The target is an OmpH family outer membrane protein from Alphaproteobacteria: MRLCDGAGLFLLGAASLLAAPFPAPLHAQQSLGFAFGEPVGDRTSQAGRALRTIDEERLFQQSEFGQRVAREIERASRALEAQNDELLAELTAREAELTEQRGSMTLEEFRAAAVEFDVKAETTRREQAEKRQRLVQFEEAERRRFFTSVAPVLQEVLAQAGAQILIDARAVLIGVPGMDMTPEAIAAIDEVLGDGGEPAFPLNLP

The starting design is a 79-residue minibinder: MERYFRKLRLLIYMAFQQVSKDGKYVKFKVDLKDYPNLREEAKRAGGVSIEERGNYIIMSKEDYEKLRKYLREERFKLL

The predicted pose of the binder on its target:
Amino acid sequence: MRLCDGAGLFLLGAASLLAAPFPAPLHAQQSLGFAFGEPVGDRTSQAGRALRTIDEERLFQQSEFGQRVAREIERASRALEAQNDELLAELTAREAELTEQRGSMTLEEFRAAAVEFDVKAETTRREQAEKRQRLVQFEEAERRRFFTSVAPVLQEVLAQAGAQILIDARAVLIGVPGMDMTPEAIAAIDEVLGDGGEPAFPLNLP
Amino acid sequence: MERYFRKLRLLIYMAFQQVSKDGKYVKFKVDLKDYPNLREEAKRAGGVSIEERGNYIIMSKEDYEKLRKYLREERFKLL
Repeated sequence: MRLCDGAGLFLLGAASLLAAPFPAPLHAQQSLGFAFGEPVGDRTSQAGRALRTIDEERLFQQSEFGQRVAREIERASRALEAQNDELLAELTAREAELTEQRGSMTLEEFRAAAVEFDVKAETTRREQAEKRQRLVQFEEAERRRFFTSVAPVLQEVLAQAGAQILIDARAVLIGVPGMDMTPEAIAAIDEVLGDGGEPAFPLNLP
Repeated sequence: MERYFRKLRLLIYMAFQQVSKDGKYVKFKVDLKDYPNLREEAKRAGGVSIEERGNYIIMSKEDYEKLRKYLREERFKLL
């Protein structure tokens, strides 16, 4: 590993205050300033600070953006289910009417009514299926918009932590608790994006 | 005429199906009191495989379309 990476940081770090308290200074401080090489609670190596982890799914699920998407989907899903219950009752009532009226109809009248009902039932099936597909499309579009918007926020969070590599937490076999930046990333995402504003397209439904 | 209305009732329940996220499976609610012959109709439709979970019937999307097509066609033959 070359030290070229650190050189650029030092220029900016000097302006922003080196989080590195050396020392800068000469460690000519005396006496009790001697560290016997004994580790103390801040023994994180340079390599250890280069890596951080984030749980991508938690970014969406726990952000204001993702929570707004979930609320919109839940509201629309409940409205669609209520509409389905009403449509089912309507179709069932229509079937009962045809059953009751069968004895007072000619075969031609009944056949015409049966064809009309079949068209209505098939149209209902198709329209309700399209609404369910729109729910799926909305979630997918909002998730895409989220992760597109989040990328520069994550780059900034990573830079402020002095790290270079961000790894999905699910790809890590073993890691220490200090590597996880998910809470900080969520906080930064919420500060920058809020709930994400206007969705990619309106959901609405029934 | 009783056979006609039995097939009609199943088609009404099937109109309110839900599709799995991967698009491979379909489920819908059925009141089994209204359609006790569901498994027999599934066999007649070409061996449609069904799974019952609570008040739901689950099948592949392919089998759902087979059953729906069979019921629509056979229903009109009864007129």

The site is a helical stretch of the target from Glu81 to Arg132, so every residue numbered above 79 here is the target's, and the rest are the binder's. Its hydrophobic side chains, including Leu87, Leu88, Leu91, Phe110 and Phe117, lie among charged ones such as Glu95, Asp118, Glu122 and Arg125. The binder meets this surface with its first helix, the loop that follows, and its third helix and tail.

All structures and outcomes here are computed predictions, not measurements. Each candidate is made from, and compared with, the best design so far, called the parent.

The first candidate has valine in place of Gln17, in the loop after the first helix. By the model it is more likely to bind, and it becomes the parent. Both residues hydrogen-bond to the target's Arg132 through the backbone, but the pose shifts and the binder's Leu79 gains a contact with Ala114. Valine's branched side chain restricts the backbone, so the benefit may come from how the loop is held.

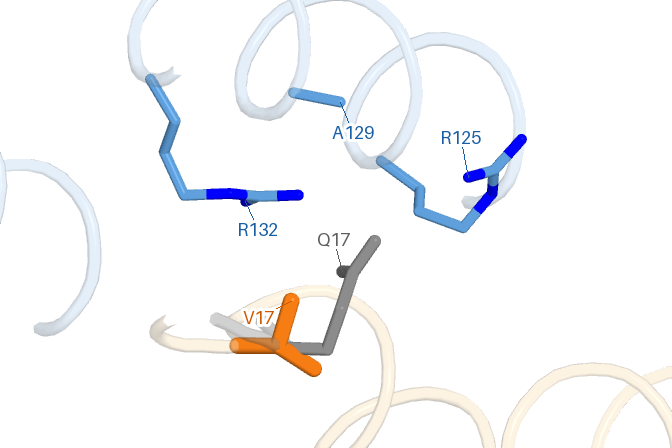
Valine in place of Gln17 near Arg125, Ala129 and Arg132, with the old side chain gray, the new one orange and the target's residues blue. The close-ups each come from a single predicted structure, whose polar contacts are dashed; the text follows the consensus of the predictions, so the two can differ.

Proline in place of Ala15, at the end of the first helix, makes binding less likely by the model, so alanine stays. Either residue rests against the target's Arg125, and the contacts do not explain the difference. Proline lacks a backbone amide hydrogen and may distort the helix's closing turn.

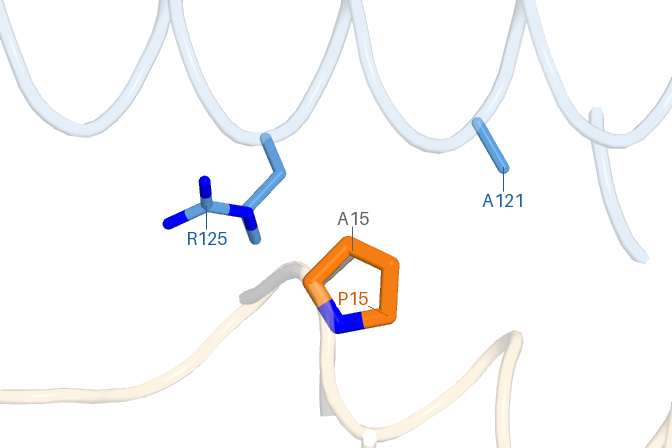
Proline in place of Ala15, beside the target's Ala121 and Arg125.

The next candidate combines isoleucine in place of Phe5 in the first helix, glutamate in place of Asp22 in a loop, and glutamate in place of Tyr64 in the third helix. The model finds it far less likely to bind and cannot place it with confidence. In the parent, Phe5 lies against the target's Glu95, Leu98, Thr99 and Phe110, whereas Tyr64 only grazes Arg125 and Asp22 has no steady partner. Losing the well-surrounded ring is a plausible cause, though no candidate tests it alone.

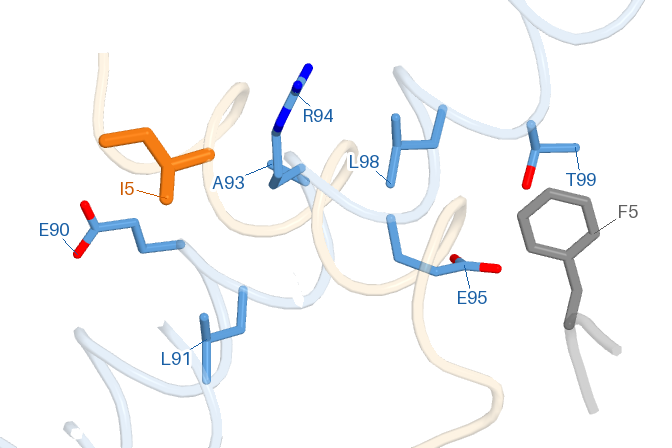
Isoleucine in place of Phe5, laid onto the parent's pose near the target's Glu95, Leu98 and Thr99.

With leucine in place of Lys29 on the first strand, and phenylalanine in place of both Arg68 and Arg72 on the third helix, predicted binding is far less likely. No reliable pose emerges. The parent's arginines form salt bridges with the target's Glu122 and Asp118, respectively, while Lys29 just reaches Asp85. Three positive charges facing acidic residues have become hydrophobic groups, probably a poor match, although their effects cannot be separated.

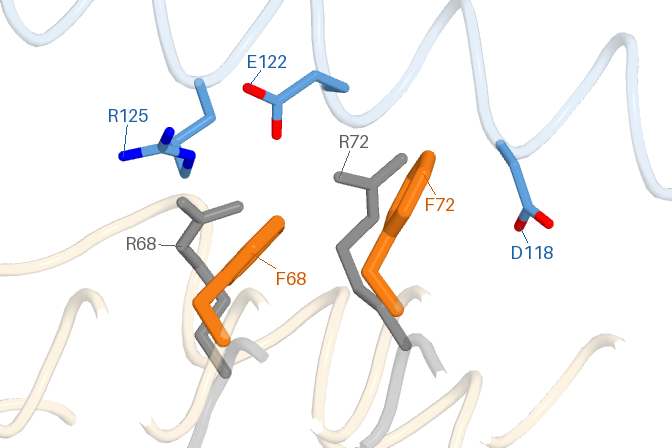
Phenylalanines in place of Arg68 and Arg72, with the target's Asp118, Glu122 and Arg125.

Lysine in place of Arg68 gives a candidate that is less likely to bind, by the model. Arginine pairs with the target's Glu122 and lies against Arg125; lysine does neither, yet remains near Arg125's positive charge. The binder's Arg72 switches from Asp118 to Glu122, and Arg75 and Leu79 lose some packing. Charge alone seems insufficient here, perhaps because arginine's longer reach and flat end let it pair and pack at once.

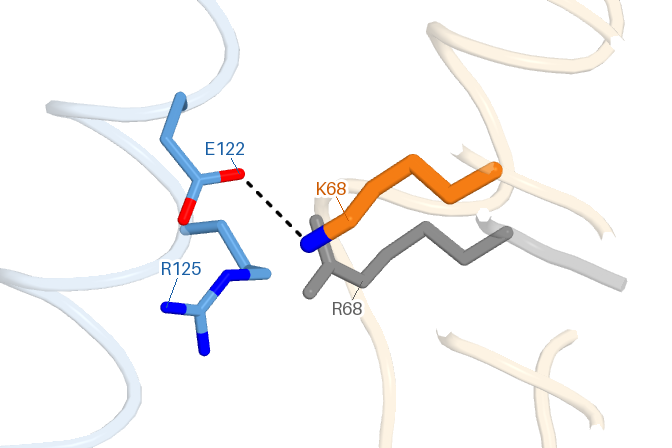
Lysine in place of Arg68, near the target's Glu122 and Arg125.

Arginine in place of Ile12, in the first helix, leaves the design far less likely to bind in the model. Isoleucine sits against the target's Leu91, Glu95 and Phe117. Arginine keeps Leu91, reaches Leu88, hydrogen-bonds to Thr92 and forms a salt bridge with Glu95, but it gives up Phe117, and the binder's Tyr13 loses Leu88. The new polar bonds apparently cannot make up for removing a compact hydrophobic group from this patch.

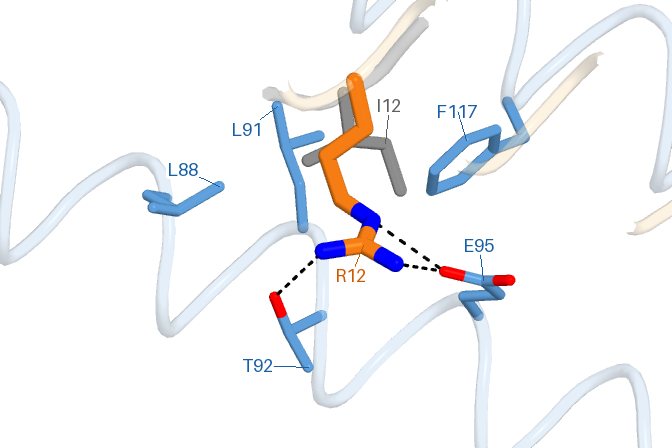
Arginine in place of Ile12, among the target's Leu88, Leu91, Thr92, Glu95 and Phe117.

Three replacements in the first helix come together next: lysine in place of Arg6, arginine in place of Leu8 and valine in place of Ile12. The model rates this candidate more likely to bind, and all three are carried forward. Arg8 keeps leucine's contacts with the target's Glu95 and Phe117 and adds a salt bridge to Glu95. The smaller Val12 releases Glu95 but holds Leu91 and Phe117, while position 6 has no steady contact before or after.

Elsewhere, Phe5 loses Glu95 and Leu98, and Val17 loses its backbone bond to Arg132. Adding a salt bridge while keeping position 12 hydrophobic makes chemical sense, but the gain belongs to the set.

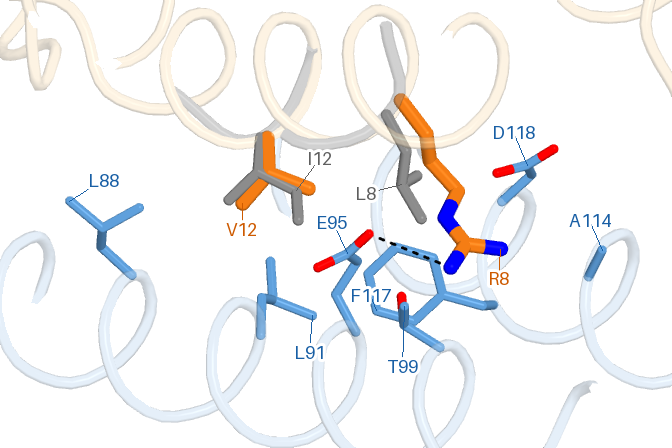
Arginine in place of Leu8 and valine in place of Ile12, with target residues including Leu91, Glu95 and Phe117.

Another candidate puts glutamate in place of Tyr13 in the first helix, glutamine in place of Val19 in the following loop, and arginine in place of Leu79 at the tail. It is far less likely to bind, by the model. Leu79 had nestled against the target's Phe110, Arg111 and Ala114, with a backbone hydrogen bond to Arg111; arginine merely brushes that like-charged residue. Glu13 still meets Leu88, and position 19 loses a faint contact with Arg132. The pose shifts, moving Arg8 from Glu95 to Asp118. The loosened tail may matter, as may a charge beside Leu88.

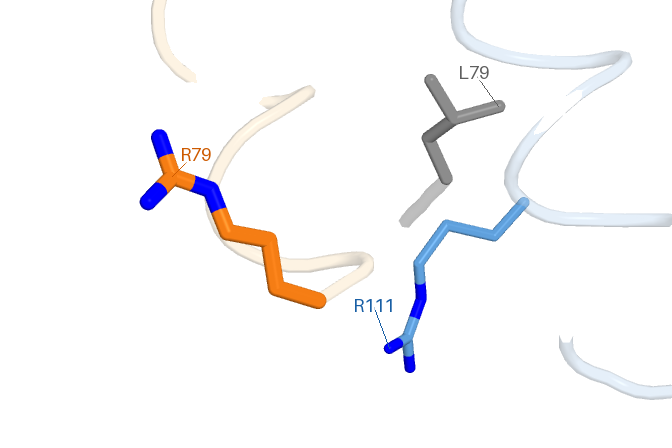
Arginine in place of Leu79 near the target's Arg111, with the parent laid onto the new pose.

Arginine in place of Ala15, tyrosine in place of Phe16 and methionine in place of Leu79 together make binding far less likely in the model, which settles on no trustworthy pose. In the parent, Phe16 reaches from its loop into a pocket lined by the target's Asn84, Leu87, Leu88, Leu91, Thr124 and Gln128, where an extra hydroxyl might fit poorly. Arginine at position 15 would bring bulk and positive charge up to Arg125, and methionine might alter the tail's fit at Phe110. Any of these could contribute.

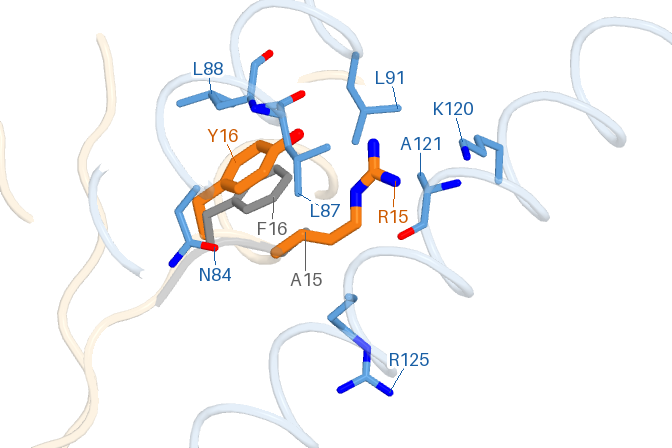
Tyrosine in place of Phe16 and arginine in place of Ala15, laid onto the parent's pose near the target's Asn84, Leu87, Leu88, Leu91 and Arg125.

With glutamate in place of Arg68, the design is far less likely to bind, according to the model. A negative charge might seem suited to the target's nearby Arg125, but it also faces Glu122, arginine's salt-bridge partner. There is no dependable pose to inspect. Taken with the lysine result, this suggests that pairing with Glu122 matters more than relieving repulsion from Arg125.

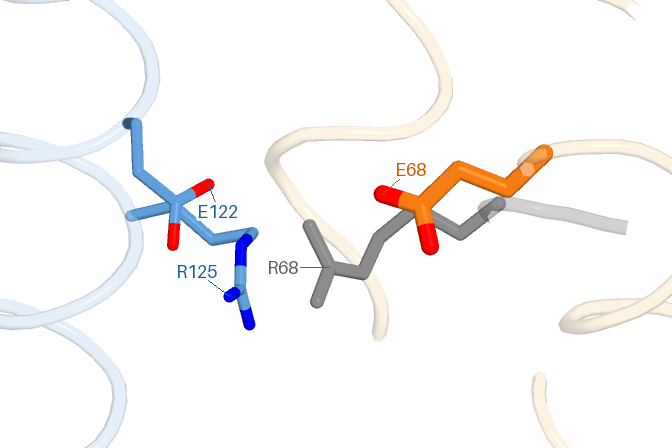
Glutamate in place of Arg68, with the target's Glu122 and Arg125.

Next come proline in place of Arg9 in the first helix, and lysine in place of Arg72 and asparagine in place of Phe76 in the third. The model judges the combination less likely to bind. Pro9 touches the target's Glu95 but cannot keep arginine's salt bridge, and Lys72 only skims Glu122, with which Arg72 pairs in this parent. Position 76 has no steady partner either way, and the pose shifts. Lost charge pairing and a proline within a helix are both reasonable suspects.

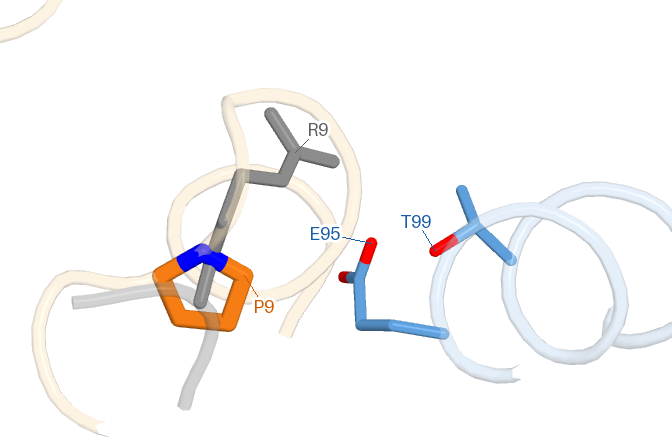
Proline in place of Arg9, beside the target's Glu95 and Thr99.

Aspartate in place of Tyr4, early in the first helix, lowers the predicted likelihood of binding. The tyrosine ring leans on the target's Phe110, while the short, charged aspartate finds no lasting contact. As the pose shifts, Met1 also leaves Phe110, and the salt bridges from Arg8 to Glu95 and Lys29 to Asp85 disappear. The ring probably helps seat this end of the helix.

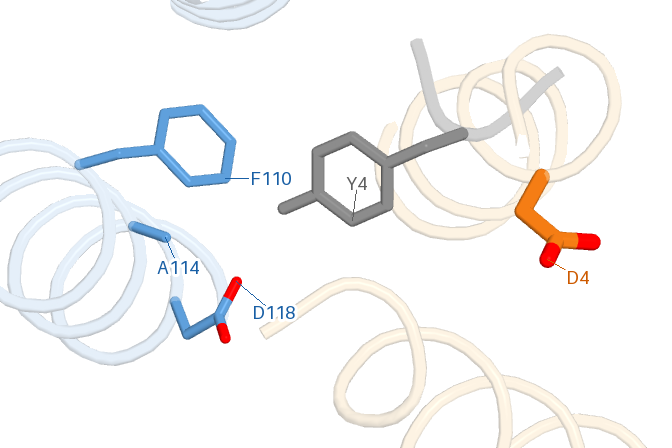
Aspartate in place of Tyr4, with the target's Phe110, Ala114 and Asp118.

Aspartate in place of Phe76, in the third helix, makes the design more likely to bind by the model, and this candidate becomes the parent. Phe76 touched the target in the starting design but has no steady contact by this stage. Asp76 sits near the target's Asp118, a normally unfavorable meeting of like charges, while Arg8 moves its salt bridge from Glu95 to Asp118. Removing an idle hydrophobic ring may help, but the contacts offer no clear explanation.

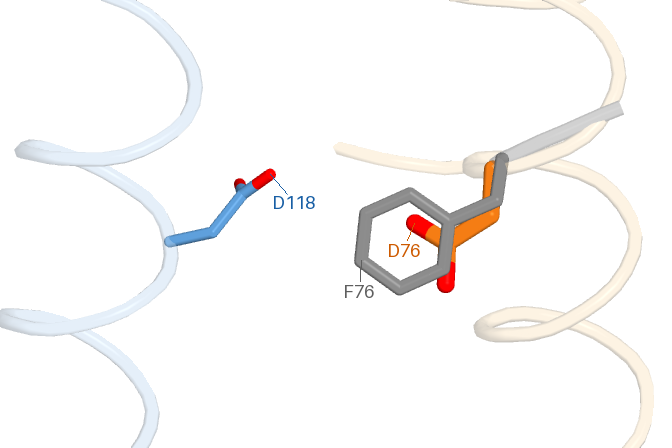
Aspartate in place of Phe76, near the target's Asp118.

A candidate with leucine in place of Arg8, isoleucine in place of Val12 and proline in place of Val17 is about as likely to bind as the parent, by the model, and is not kept. Leu8 and Ile12, the starting residues, both contact the target's Glu95 and Phe117, and Pro17 restores the backbone bond to Arg132. Arg8's bridge to Asp118 goes, but Arg72 now pairs with Asp118 and Glu122. Meanwhile Tyr13, Ala15 and Lys29 lose their hold on Leu88, Arg125 and Asp85, respectively. The gains and losses may simply cancel.

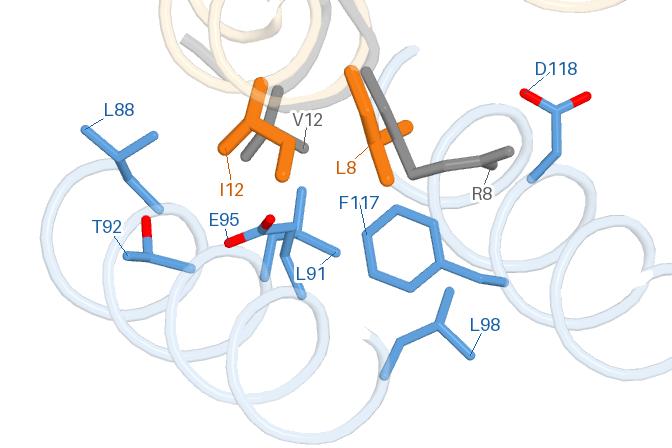
Isoleucine in place of Val12 and leucine in place of Arg8, with target residues including Leu91, Glu95, Phe117 and Asp118.

With alanine in place of Val17, binding is less likely in the model, so valine stays. Alanine makes the backbone hydrogen bond to the target's Arg132, which the parent's valine hardly reaches, so that bond is evidently no guarantee of improvement. Valine has now outperformed both glutamine and alanine, and proline was tolerated in combination. This pattern would fit a loop that benefits from a restricted backbone.

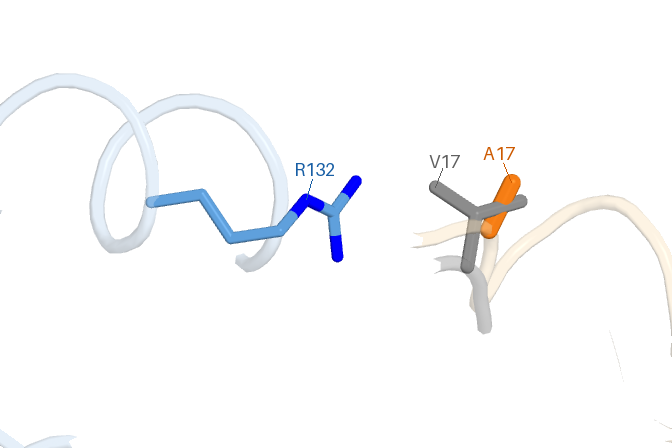
Alanine in place of Val17, beside the target's Arg132.

Alanine in place of Arg9, phenylalanine in place of Tyr13 and glutamate in place of Lys29 yield a candidate the model considers far less likely to bind. Phe13 preserves the contact with the target's Leu88. However, Ala9 gives up the salt bridge to Glu95, Glu29 gives up the one to Asp85, and Phe16 loses Gln128. The missing charge pairs seem the likeliest cause, though neither is tested alone.

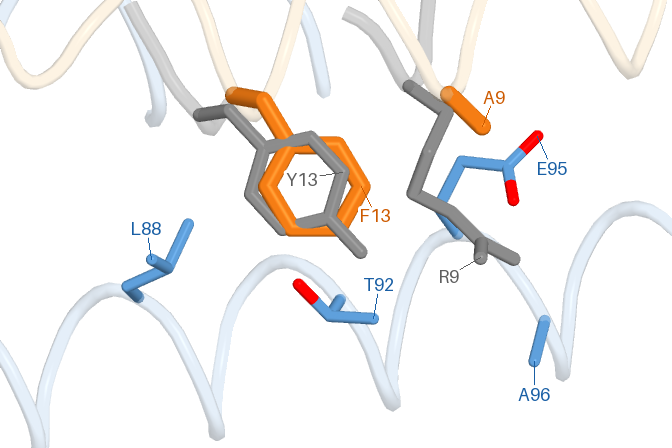
Alanine in place of Arg9 and phenylalanine in place of Tyr13, with the target's Leu88, Thr92, Glu95 and Ala96.

Glutamine in place of Arg8 leaves the modelled likelihood of binding essentially unchanged, and the parent stands. Glutamine stays against the target's Phe117 but loses Glu95 and the bridge to Asp118. Arg72 again pairs with Asp118 and Glu122, and Asp76 is no longer close to Asp118, while Phe5 and Arg75 lose some packing. The charge at position 8 thus appears dispensable in this parent, possibly because Arg72 compensates.

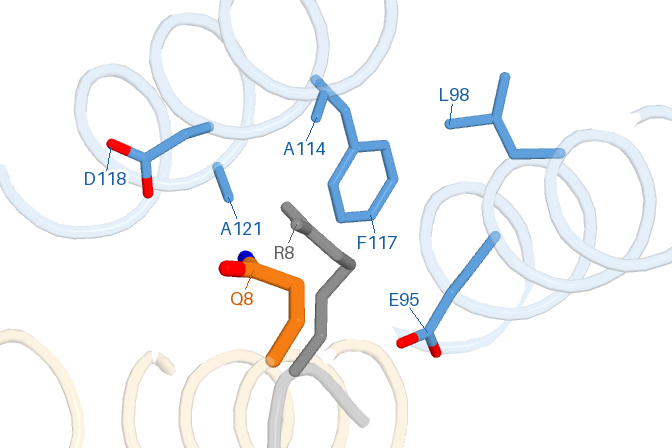
Glutamine in place of Arg8, with target residues including Glu95, Phe117 and Asp118.

Proline in place of Leu32, in a loop, is neither more nor less likely to bind by the model, and is not carried forward. Neither residue has a steady contact with the target. Elsewhere, Tyr4 gains a hydrogen bond to Asp118, Arg8 trades Asp118 for Glu95 and Thr99, and Arg9 loses its packing against Glu95. A loop outside the interface presumably accommodates proline more easily than the first helix does.

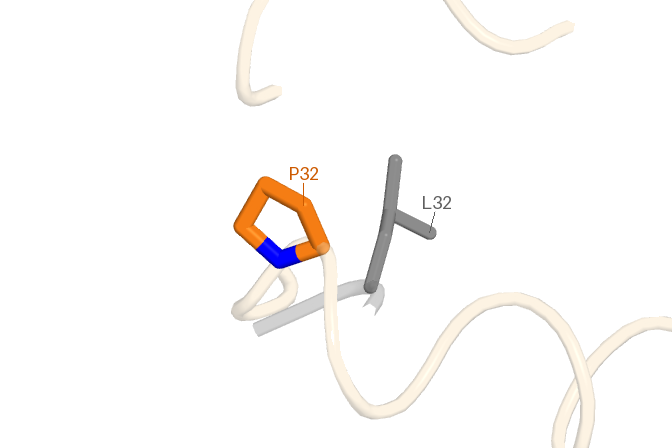
Proline in place of Leu32, with no target residue close enough to be drawn.

The best design overall carries lysine in place of Arg6, arginine in place of Leu8, valine in place of both Ile12 and Gln17, and aspartate in place of Phe76. By the model it is far more likely to bind than the starting design, and its interface is predicted with confidence.

Its sequence is: MERYFKKRRLLVYMAFVQVSKDGKYVKFKVDLKDYPNLREEAKRAGGVSIEERGNYIIMSKEDYEKLRKYLREERDKLL

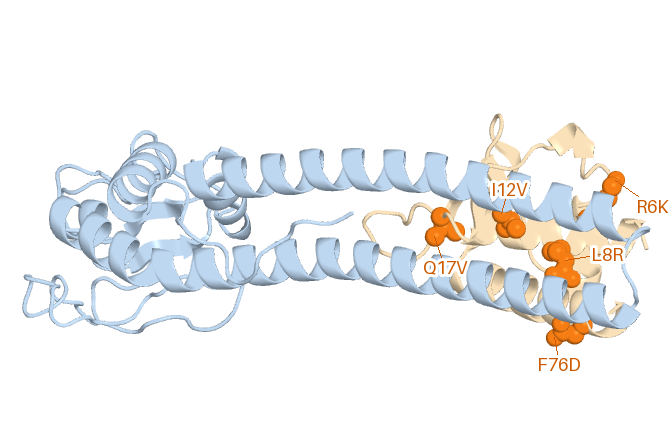
The whole final complex, with the target pale blue, the binder pale orange and the side chains that differ from the start as orange spheres.

Against this target, the predictions favor a run of hydrophobic contacts flanked by positive charges. Aromatic Tyr4 and Phe5, together with Leu79, gather around the target's Phe110. A compact valine or isoleucine at position 12 covers Leu91 and Phe117, Tyr13 meets Leu88, and Phe16 fills the leucine-lined pocket. Single replacements support this reading at positions 4 and 12; for the others, the evidence comes from contacts and combined changes.

Among the charges, the clearest predicted preference is for arginine at position 68, facing the target's Glu122. Arg9 and Lys29 appear worth keeping opposite Glu95 and Asp85, while Arg75 pairs with Asp118 but is untested. Position 8 is more forgiving, with arginine, glutamine and leucine all reaching Phe117. Valine is favored at 17, and aspartate over phenylalanine at 76, for reasons the contacts leave open.

The predictions disfavor arginine at 12, aspartate at 4, lysine or glutamate at 68, and proline at 15 and possibly at 9. They also weigh against combinations that disturb the hydrophobic anchors or remove several positive charges facing the target's acidic residues.